Side-chain changes in a nanobody against a RelE/ParE family toxin

The starting design is a 126-residue nanobody that sits with all three of its CDR loops against a bacterial toxin of the RelE/ParE family, part of a type II toxin-antitoxin system. The loops meet a strand and neighbouring helices near the toxin's N-terminus. Every complex described here is a computed model, and every binding outcome is a prediction, not a measurement.

Target sequence: MYRIKIEKAATRVLKELSVAERVRIVQAIDGLKTNPHPHGAVKLSGGQGLYRLRSGDYRVIYRIENAELLVLVVKVGHRREVYR

Starting nanobody: AVQLQASGGGFVQPGGSLRLSCAASGFTVDDYMNGWFRQAPGKEREFVSAIIIVFDLTYYADSVKGRFTISRDNSKNTVYLQMNSLRAEDTATYYCARSPGLNAIGYGLRSSYDVWGQGTQVTVSS

The two are predicted to dock like this:
């Protein structure tokens, strides 16, 4: 089972979302504890070991540290803005 | 073994304060949703407060908002409930609990929590 850590900027975005969107995104992130490669997650190009998970109009960008059994959520954002 | 130990209860006059502690062993509180419930004699166990430490999210029952604060100490694997402006209706046995998921919908539901501590008695009386 993986531990979840989240960068402060991503936590800040979660607090600004509607209740419905936050619940959906939190459930998606919680699922990474048992499966860090869920359906619809993709590895991002660029050689940084980043993955993207979709939740509605939002994207969750995360890294997997397998040696430590850790998922680090580095960014959460709207699909049009998350890569900036 | 996975365990929770609630402590810090006592007798207090109306308007007083108490701080409850919930010490966890066998797991890290940061990885779960942690909650406080209370049960007065003859009543059902009711939701008081919850925290999802990873997301820095806190929840409160309407009856305690502005008076109670849930928190944790990063170094002690312990969740706290600071109770201020206590009233007679706050008299109850207080229980801490852990949910295996980070399920924000279920924060107020007893059935969302799978590990429970022994209770600590809070009595608010003149």
């Amino acid at each position: 089972m993986y531990r979840i850590k989240i960068e402060k900027a991503a936590t800040r975005v979660l607090k600004e979302l509607s209740v419905a969107e936050r619940v959906r995104i939190v459930q998606a992130i919680d699922g990474l504890k048992t499966n860090p490669h869920p359906h619809g997650a993709v590895k991002l190009s660029g050689g940084q070991g980043l993955y993207r998970l979709r939740s509605g109009d939002y994207r969750v960008i995360y890294r997997i540290e397998n040696a430590e059994l850790l998922v680090l959520v580095v960014k959460v954002g709207h699909r049009r803005e998350v890569y900036r | 073994a996975v365990q929770l130990q609630a402590s810090g209860g006592g007798f207090v006059q109306p308007g007083g304060s108490l701080r409850l502690s919930c010490a966890a062993s066998g797991f890290t509180v940061d990885d779960y949703m942690n909650g406080w419930f209370r049960q007065a004699p003859g009543k059902e166990r009711e939701f008081v407060s919850a925290i999802i430490i990873v997301f820095d999210l806190t929840y409160y029952a309407d009856s305690v908002k502005g008076r109670f604060t849930i928190s944790r100490d990063n170094s002690k694997n312990t969740v706290y409930l600071q109770m201020n402006s206590l009233r007679a209706e706050d008299t109850a046995t207080y229980y801490c609990a852990r949910s295996p998921g980070l399920n924000a919908i279920g924060y107020g539901l007893r059935s969302s929590y799978d590990v429970w501590g022994q209770g600590t008695q809070v009595t608010v009386s003149s």

Residues are numbered sequentially along each chain, without an antibody numbering scheme. In the binder's CDR2, Phe55 rests on a hydrophobic patch formed by target Ile6, Leu14, Val26 and Ile29. Beside it, Val54 touches target Ile4, Asp56 makes a salt bridge and a backbone hydrogen bond with target Lys15, and Leu57 lies against target Arg22. Asp31 in CDR1 pairs with target Arg3 and has a backbone hydrogen bond to target Lys33. Leu102 in CDR3 leans on target Asp30, with a backbone hydrogen bond there too.

Each mutant is built on, and compared with, the best design so far, called the baseline.

With p.Val54Ile in CDR2, predicted affinity falls. Valine touches target Ile4, and isoleucine adds only one carbon, yet the mutant has no reliable modelled position. This site may be sensitive to side-chain shape.

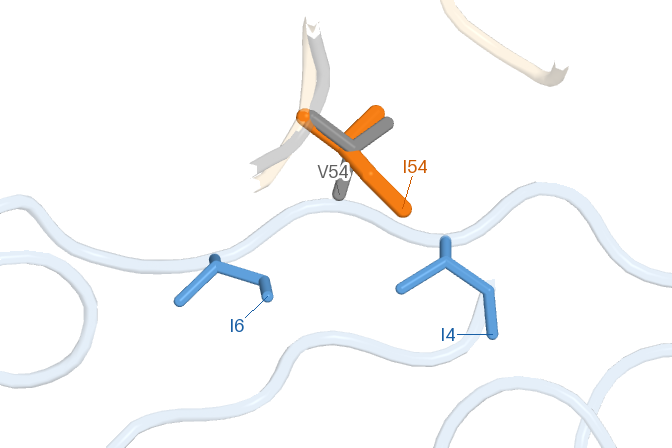
The p.Val54Ile mutant is laid onto the baseline pose near target Ile4 and Ile6, with the old side chain gray, the new one orange and target residues blue. Only one of the repeated predictions is pictured each time, with dashes for its possible hydrogen bonds; some don't hold up in repeat predictions, and the text doesn't count them.

The mutation p.Val54Ala makes the nanobody less likely to bind, by the model. Its placement is uncertain, but alanine is plausibly too short to reach target Ile4 as valine does.

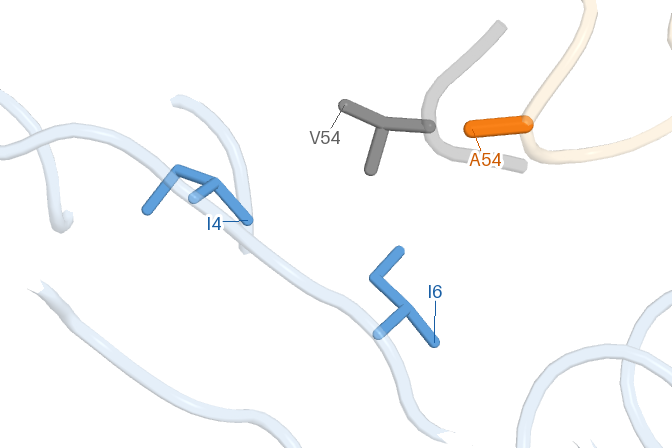
The p.Val54Ala mutation is shown with target Ile4 and Ile6.

When p.Asp31Glu and p.Leu57Trp are made together, the modelled interface deteriorates. A longer acid might disturb the pairing with target Arg3, or tryptophan might crowd target Arg22. With no trustworthy structure and neither change tested alone, the blame cannot be assigned.

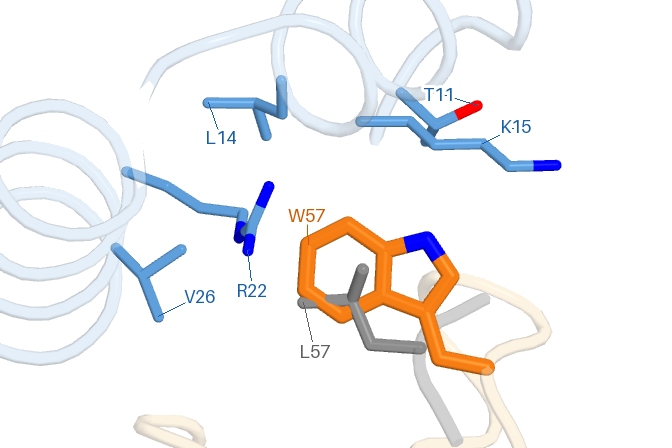
The p.Leu57Trp mutation is shown with target Thr11, Leu14, Lys15, Arg22 and Val26.

In CDR3, p.Gly101Glu lowers predicted affinity. The glycine only grazes target Asp30, and the mutant cannot be placed with confidence. Repulsion between the new carboxylate and that aspartate is a likely cause.

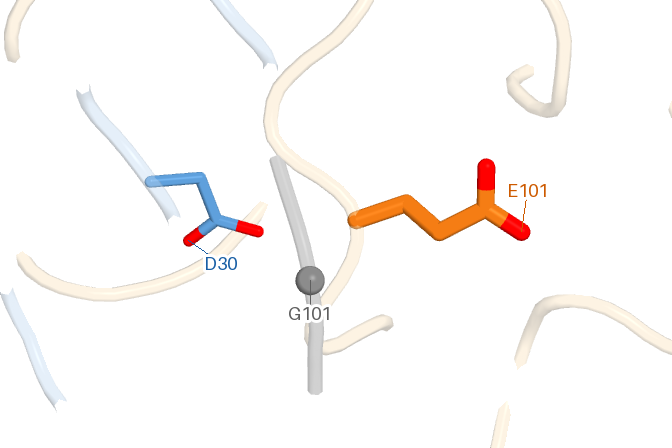
The p.Gly101Glu mutant is laid onto the baseline pose beside target Asp30.

With p.Asp30Ser, in the binder's CDR1, the modelled interface improves. Old and new residues both just brush target Arg3, and binder Asp31 loses its backbone hydrogen bond to target Lys33, so the contacts do not explain the gain. This mutant becomes the baseline.

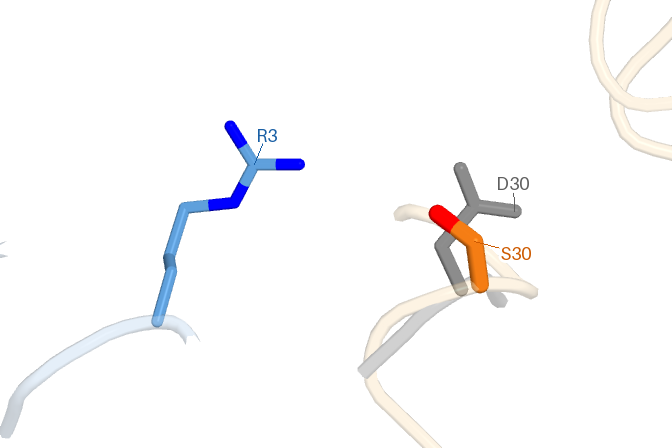
The binder's p.Asp30Ser mutation appears next to target Arg3.

Under p.Phe55Glu, predicted affinity falls sharply. The ring that covers target Ile6, Leu14, Val26 and Ile29 is gone, and no dependable pose remains. Burying a charge among such oily side chains is costly, which probably accounts for the loss.

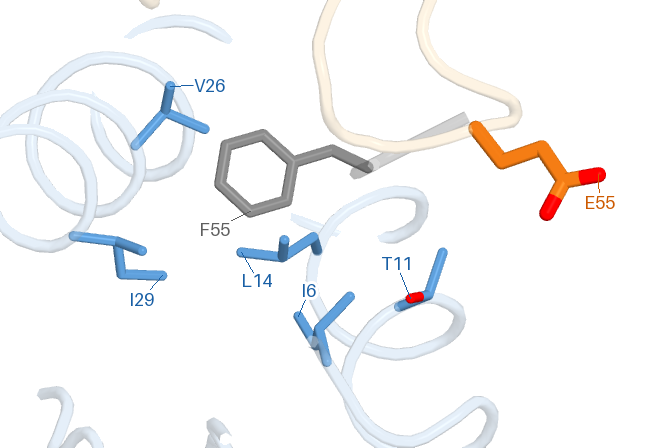
The p.Phe55Glu mutant is laid onto the baseline pose among target Ile6, Thr11, Leu14, Val26 and Ile29.

The p.Gly101Arg mutant is far more likely to bind, by the model. Where glycine hardly reaches the target, arginine forms a salt bridge with target Asp30. Binder Ala104 also settles against target Val23 and Val26, and binder Asp31 regains its hydrogen bond to target Lys33. Since glutamate here has the opposite effect, charge complementarity is the natural reading. Arg101 joins Ser30 in the baseline.

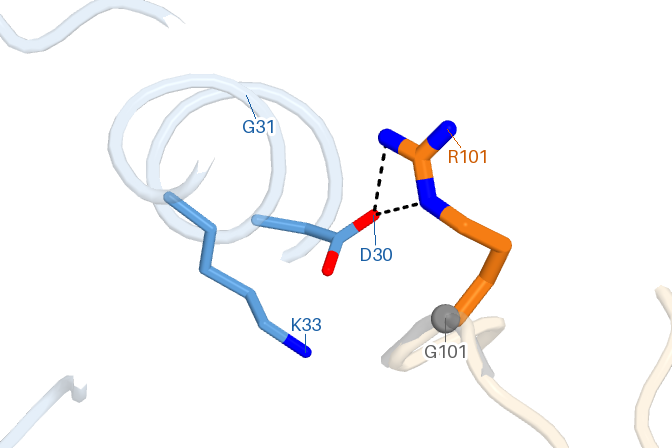
The p.Gly101Arg mutation is shown with target Asp30, Gly31 and Lys33.

Combining p.Phe55Glu with p.Arg101Ile makes the modelled interface deteriorate badly. The pair removes both the ring on the hydrophobic patch and the charge facing target Asp30, leaving no credible pose. Glu55 is already damaging alone, so the share due to Ile101 is unknown.

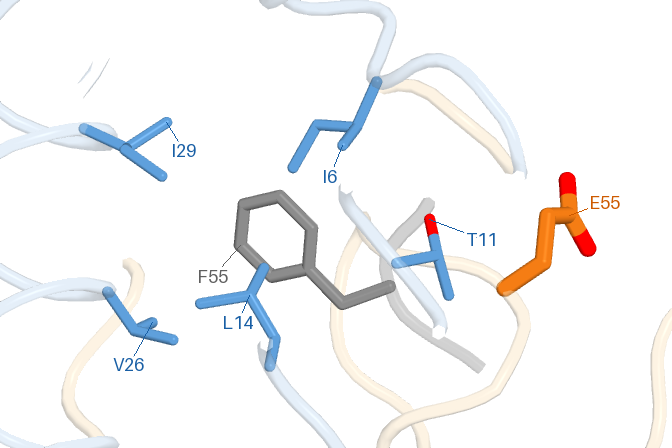
The p.Phe55Glu mutation is shown with target Ile6, Thr11, Leu14, Val26 and Ile29.

With p.Val54Phe, predicted affinity falls steeply. The model cannot settle on a placement, perhaps because an aromatic ring needs more room than valine has beside target Ile4.

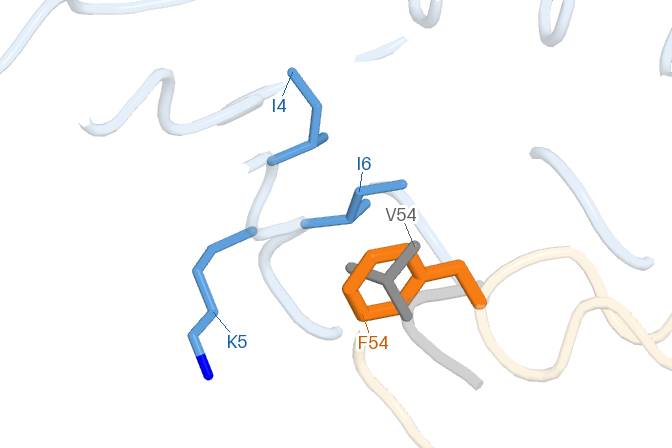
The p.Val54Phe mutation appears beside target Ile4, Lys5 and Ile6.

The mutation p.Ala104Pro leaves predicted affinity about the same. Proline keeps alanine's contacts with target Val23 and Val26 and also reaches Gln27. The added contact brings no clear benefit, and the baseline keeps alanine.

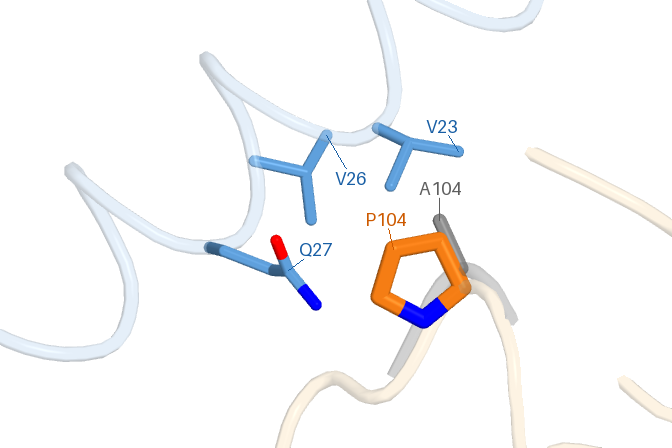
The p.Ala104Pro mutation is shown with target Val23, Val26 and Gln27.

At the same position, p.Ala104Ile makes the nanobody much less likely to bind, by the model. Isoleucine touches target Arg22 as well as Val23 and Val26, but binder Leu102 loses its backbone hydrogen bond to target Asp30. The bulkier side chain may prop the loop away from the helix.

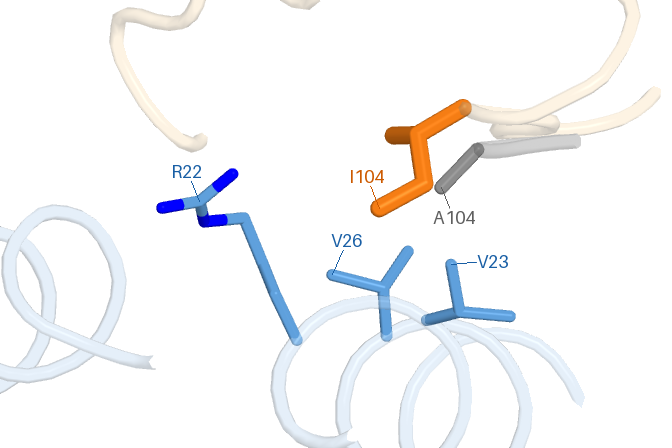
The p.Ala104Ile mutation is shown with target Arg22, Val23 and Val26.

With p.Phe55Ile and p.Asp56Ile together, the modelled interface deteriorates severely. Ile55 keeps target Leu14 and Val26 and gains packing and a backbone hydrogen bond with Arg22, but loses Ile6 and Ile29. Ile56 still touches target Lys15, without the salt bridge. The pose shifts: binder Val54 moves from target Ile4 to Ile6, while binder Asp31 pairs with target Lys5 and gives up its packing on Arg3 and its bond to Lys33. Either mutation, or both, could be responsible.

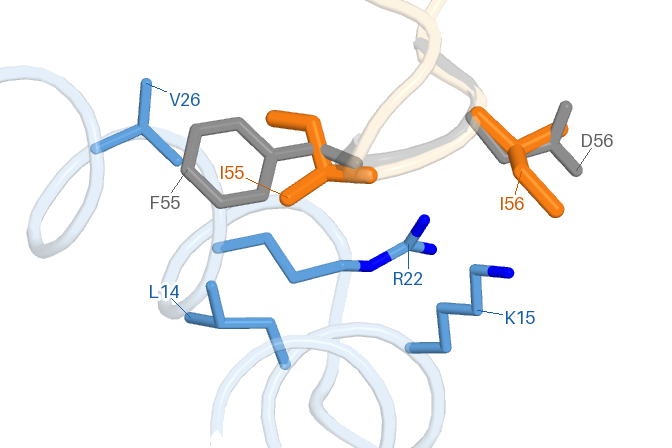
The p.Phe55Ile and p.Asp56Ile mutations are shown with target Leu14, Lys15, Arg22 and Val26, the old binder laid onto the new pose.

Predicted affinity falls a long way with p.Leu102Trp. Tryptophan retains leucine's packing and backbone hydrogen bond at target Asp30 and spreads onto Ile4, Ile6, Val26 and Lys33. The nanobody shifts, however, and its Asp31 trades target Arg3 and Lys33 for a salt bridge with Lys5, while CDR2 picks up contacts with target Ile6 and Arg22. The large ring seems to fit only by displacing the rest of the interface.

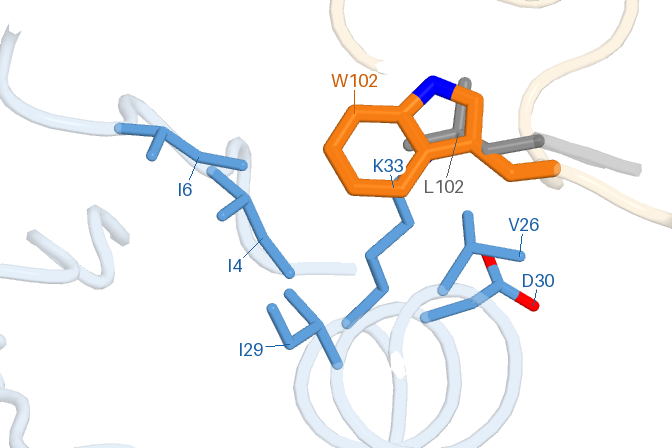
The p.Leu102Trp mutation appears among target Ile4, Ile6, Val26, Ile29, Asp30 and Lys33.

The p.Val54Trp mutant is far less likely to bind, by the model. Valine's contact with target Ile4 gives way to an unresolved placement. With alanine, isoleucine and phenylalanine also losing here, the position appears to need something very close to valine's size and shape.

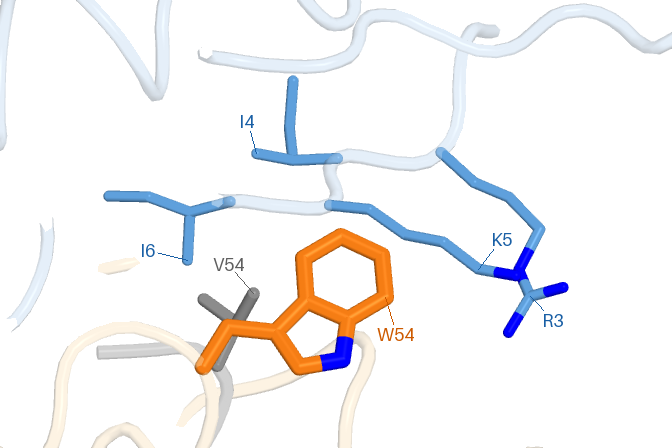
The p.Val54Trp mutant is laid onto the baseline pose along target Arg3, Ile4, Lys5 and Ile6.

In CDR1, p.Thr28Pro leaves the modelled interface essentially as good as before. Threonine and proline both only skim target Arg3, suggesting that little depends on this side chain. The baseline is unchanged.

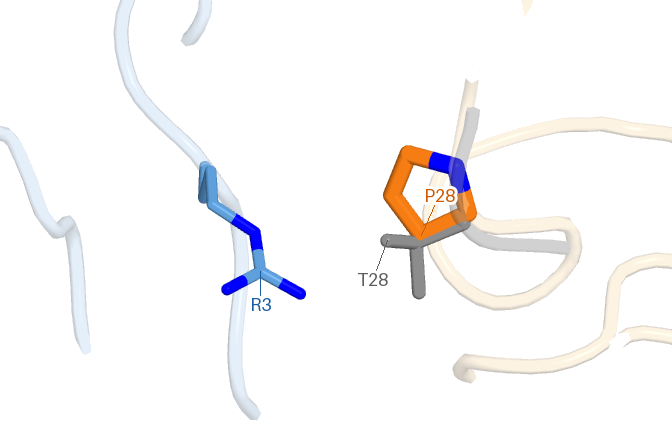
The p.Thr28Pro mutation is shown near target Arg3.

With p.Leu102Phe and p.Ala104Pro together, predicted affinity rises. Phe102 keeps the packing and backbone hydrogen bond at target Asp30 and extends to Ile4 and Lys33, while Pro104 adds target Gln27 to Val23 and Val26. Binder Val54 leaves target Ile4, and binder Asp31 loses its bond to target Lys33. Proline alone makes no clear difference, which points to phenylalanine or to the combination. Its ring may fill space that leucine leaves empty, without the displacement seen with tryptophan. Both mutations enter the baseline.

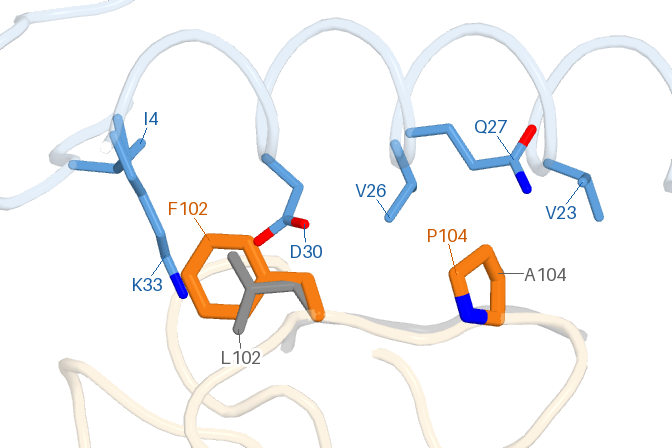
The p.Leu102Phe and p.Ala104Pro mutations are shown with target Ile4, Val23, Val26, Gln27, Asp30 and Lys33.

With p.Leu57Glu, the modelled interface deteriorates greatly. Glutamate replaces leucine's packing against target Arg22 with a salt bridge. Binder Val54 slips from target Lys5 to Ile6, and binder Asp31 recovers its bond to target Lys33. Arginine has a long nonpolar stem, and covering it near the hydrophobic patch may be worth more than pairing with its charge.

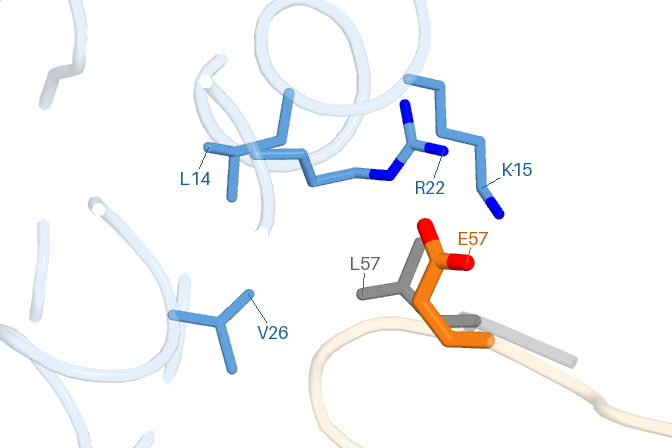
The p.Leu57Glu mutation appears with target Leu14, Lys15, Arg22 and Val26.

Under p.Pro104Phe, predicted affinity falls sharply. Proline sits against target Val23, Val26 and Gln27, whereas the mutant has no convincing pose. As with isoleucine, the side chain is probably too large for the gap between loop and helix.

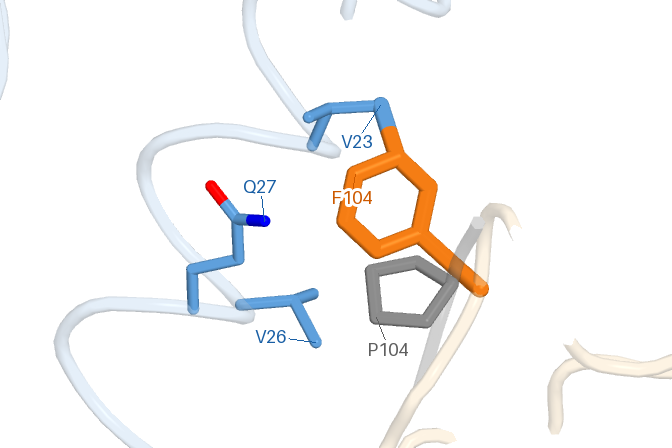
The p.Pro104Phe mutation is shown with target Val23, Val26 and Gln27.

The best design of the series carries p.Asp30Ser, p.Gly101Arg, p.Leu102Phe and p.Ala104Pro. Its interface is modelled with confidence, and its predicted affinity is far above that of the start.

Final nanobody: AVQLQASGGGFVQPGGSLRLSCAASGFTVSDYMNGWFRQAPGKEREFVSAIIIVFDLTYYADSVKGRFTISRDNSKNTVYLQMNSLRAEDTATYYCARSPRFNPIGYGLRSSYDVWGQGTQVTVSS

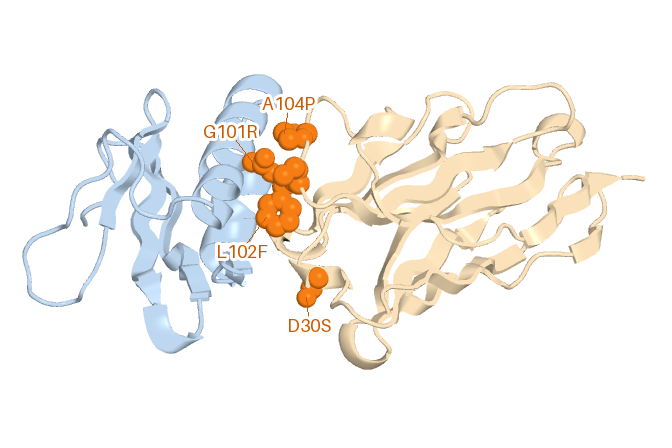
The whole final complex is shown with the target pale blue, the binder pale orange and the side chains that differ from the start as orange spheres.

Against this target, the predictions favor a hydrophobic core with matched charges around it. In CDR2, that means Phe55 on target Ile6, Leu14, Val26 and Ile29, flanked by valine at 54 and a nonpolar leucine at 57. Asp56 pairs with target Lys15, though its contribution is never isolated. In CDR3, they favor a positive side chain at 101 facing target Asp30, phenylalanine at 102 (tested only alongside Pro104) with its backbone hydrogen bond intact, and a compact alanine or proline at 104. In CDR1, Asp31 stays against target Arg3, and serine is preferred to aspartate at 30 for reasons the contacts do not show.

The predictions disfavor glutamate at binder positions 55, 57 and 101, resizing Val54, bulk at 104 and tryptophan at 102. An extra contact or salt bridge is not enough in these models, so each should be weighed against the packing and hydrogen bonds it displaces.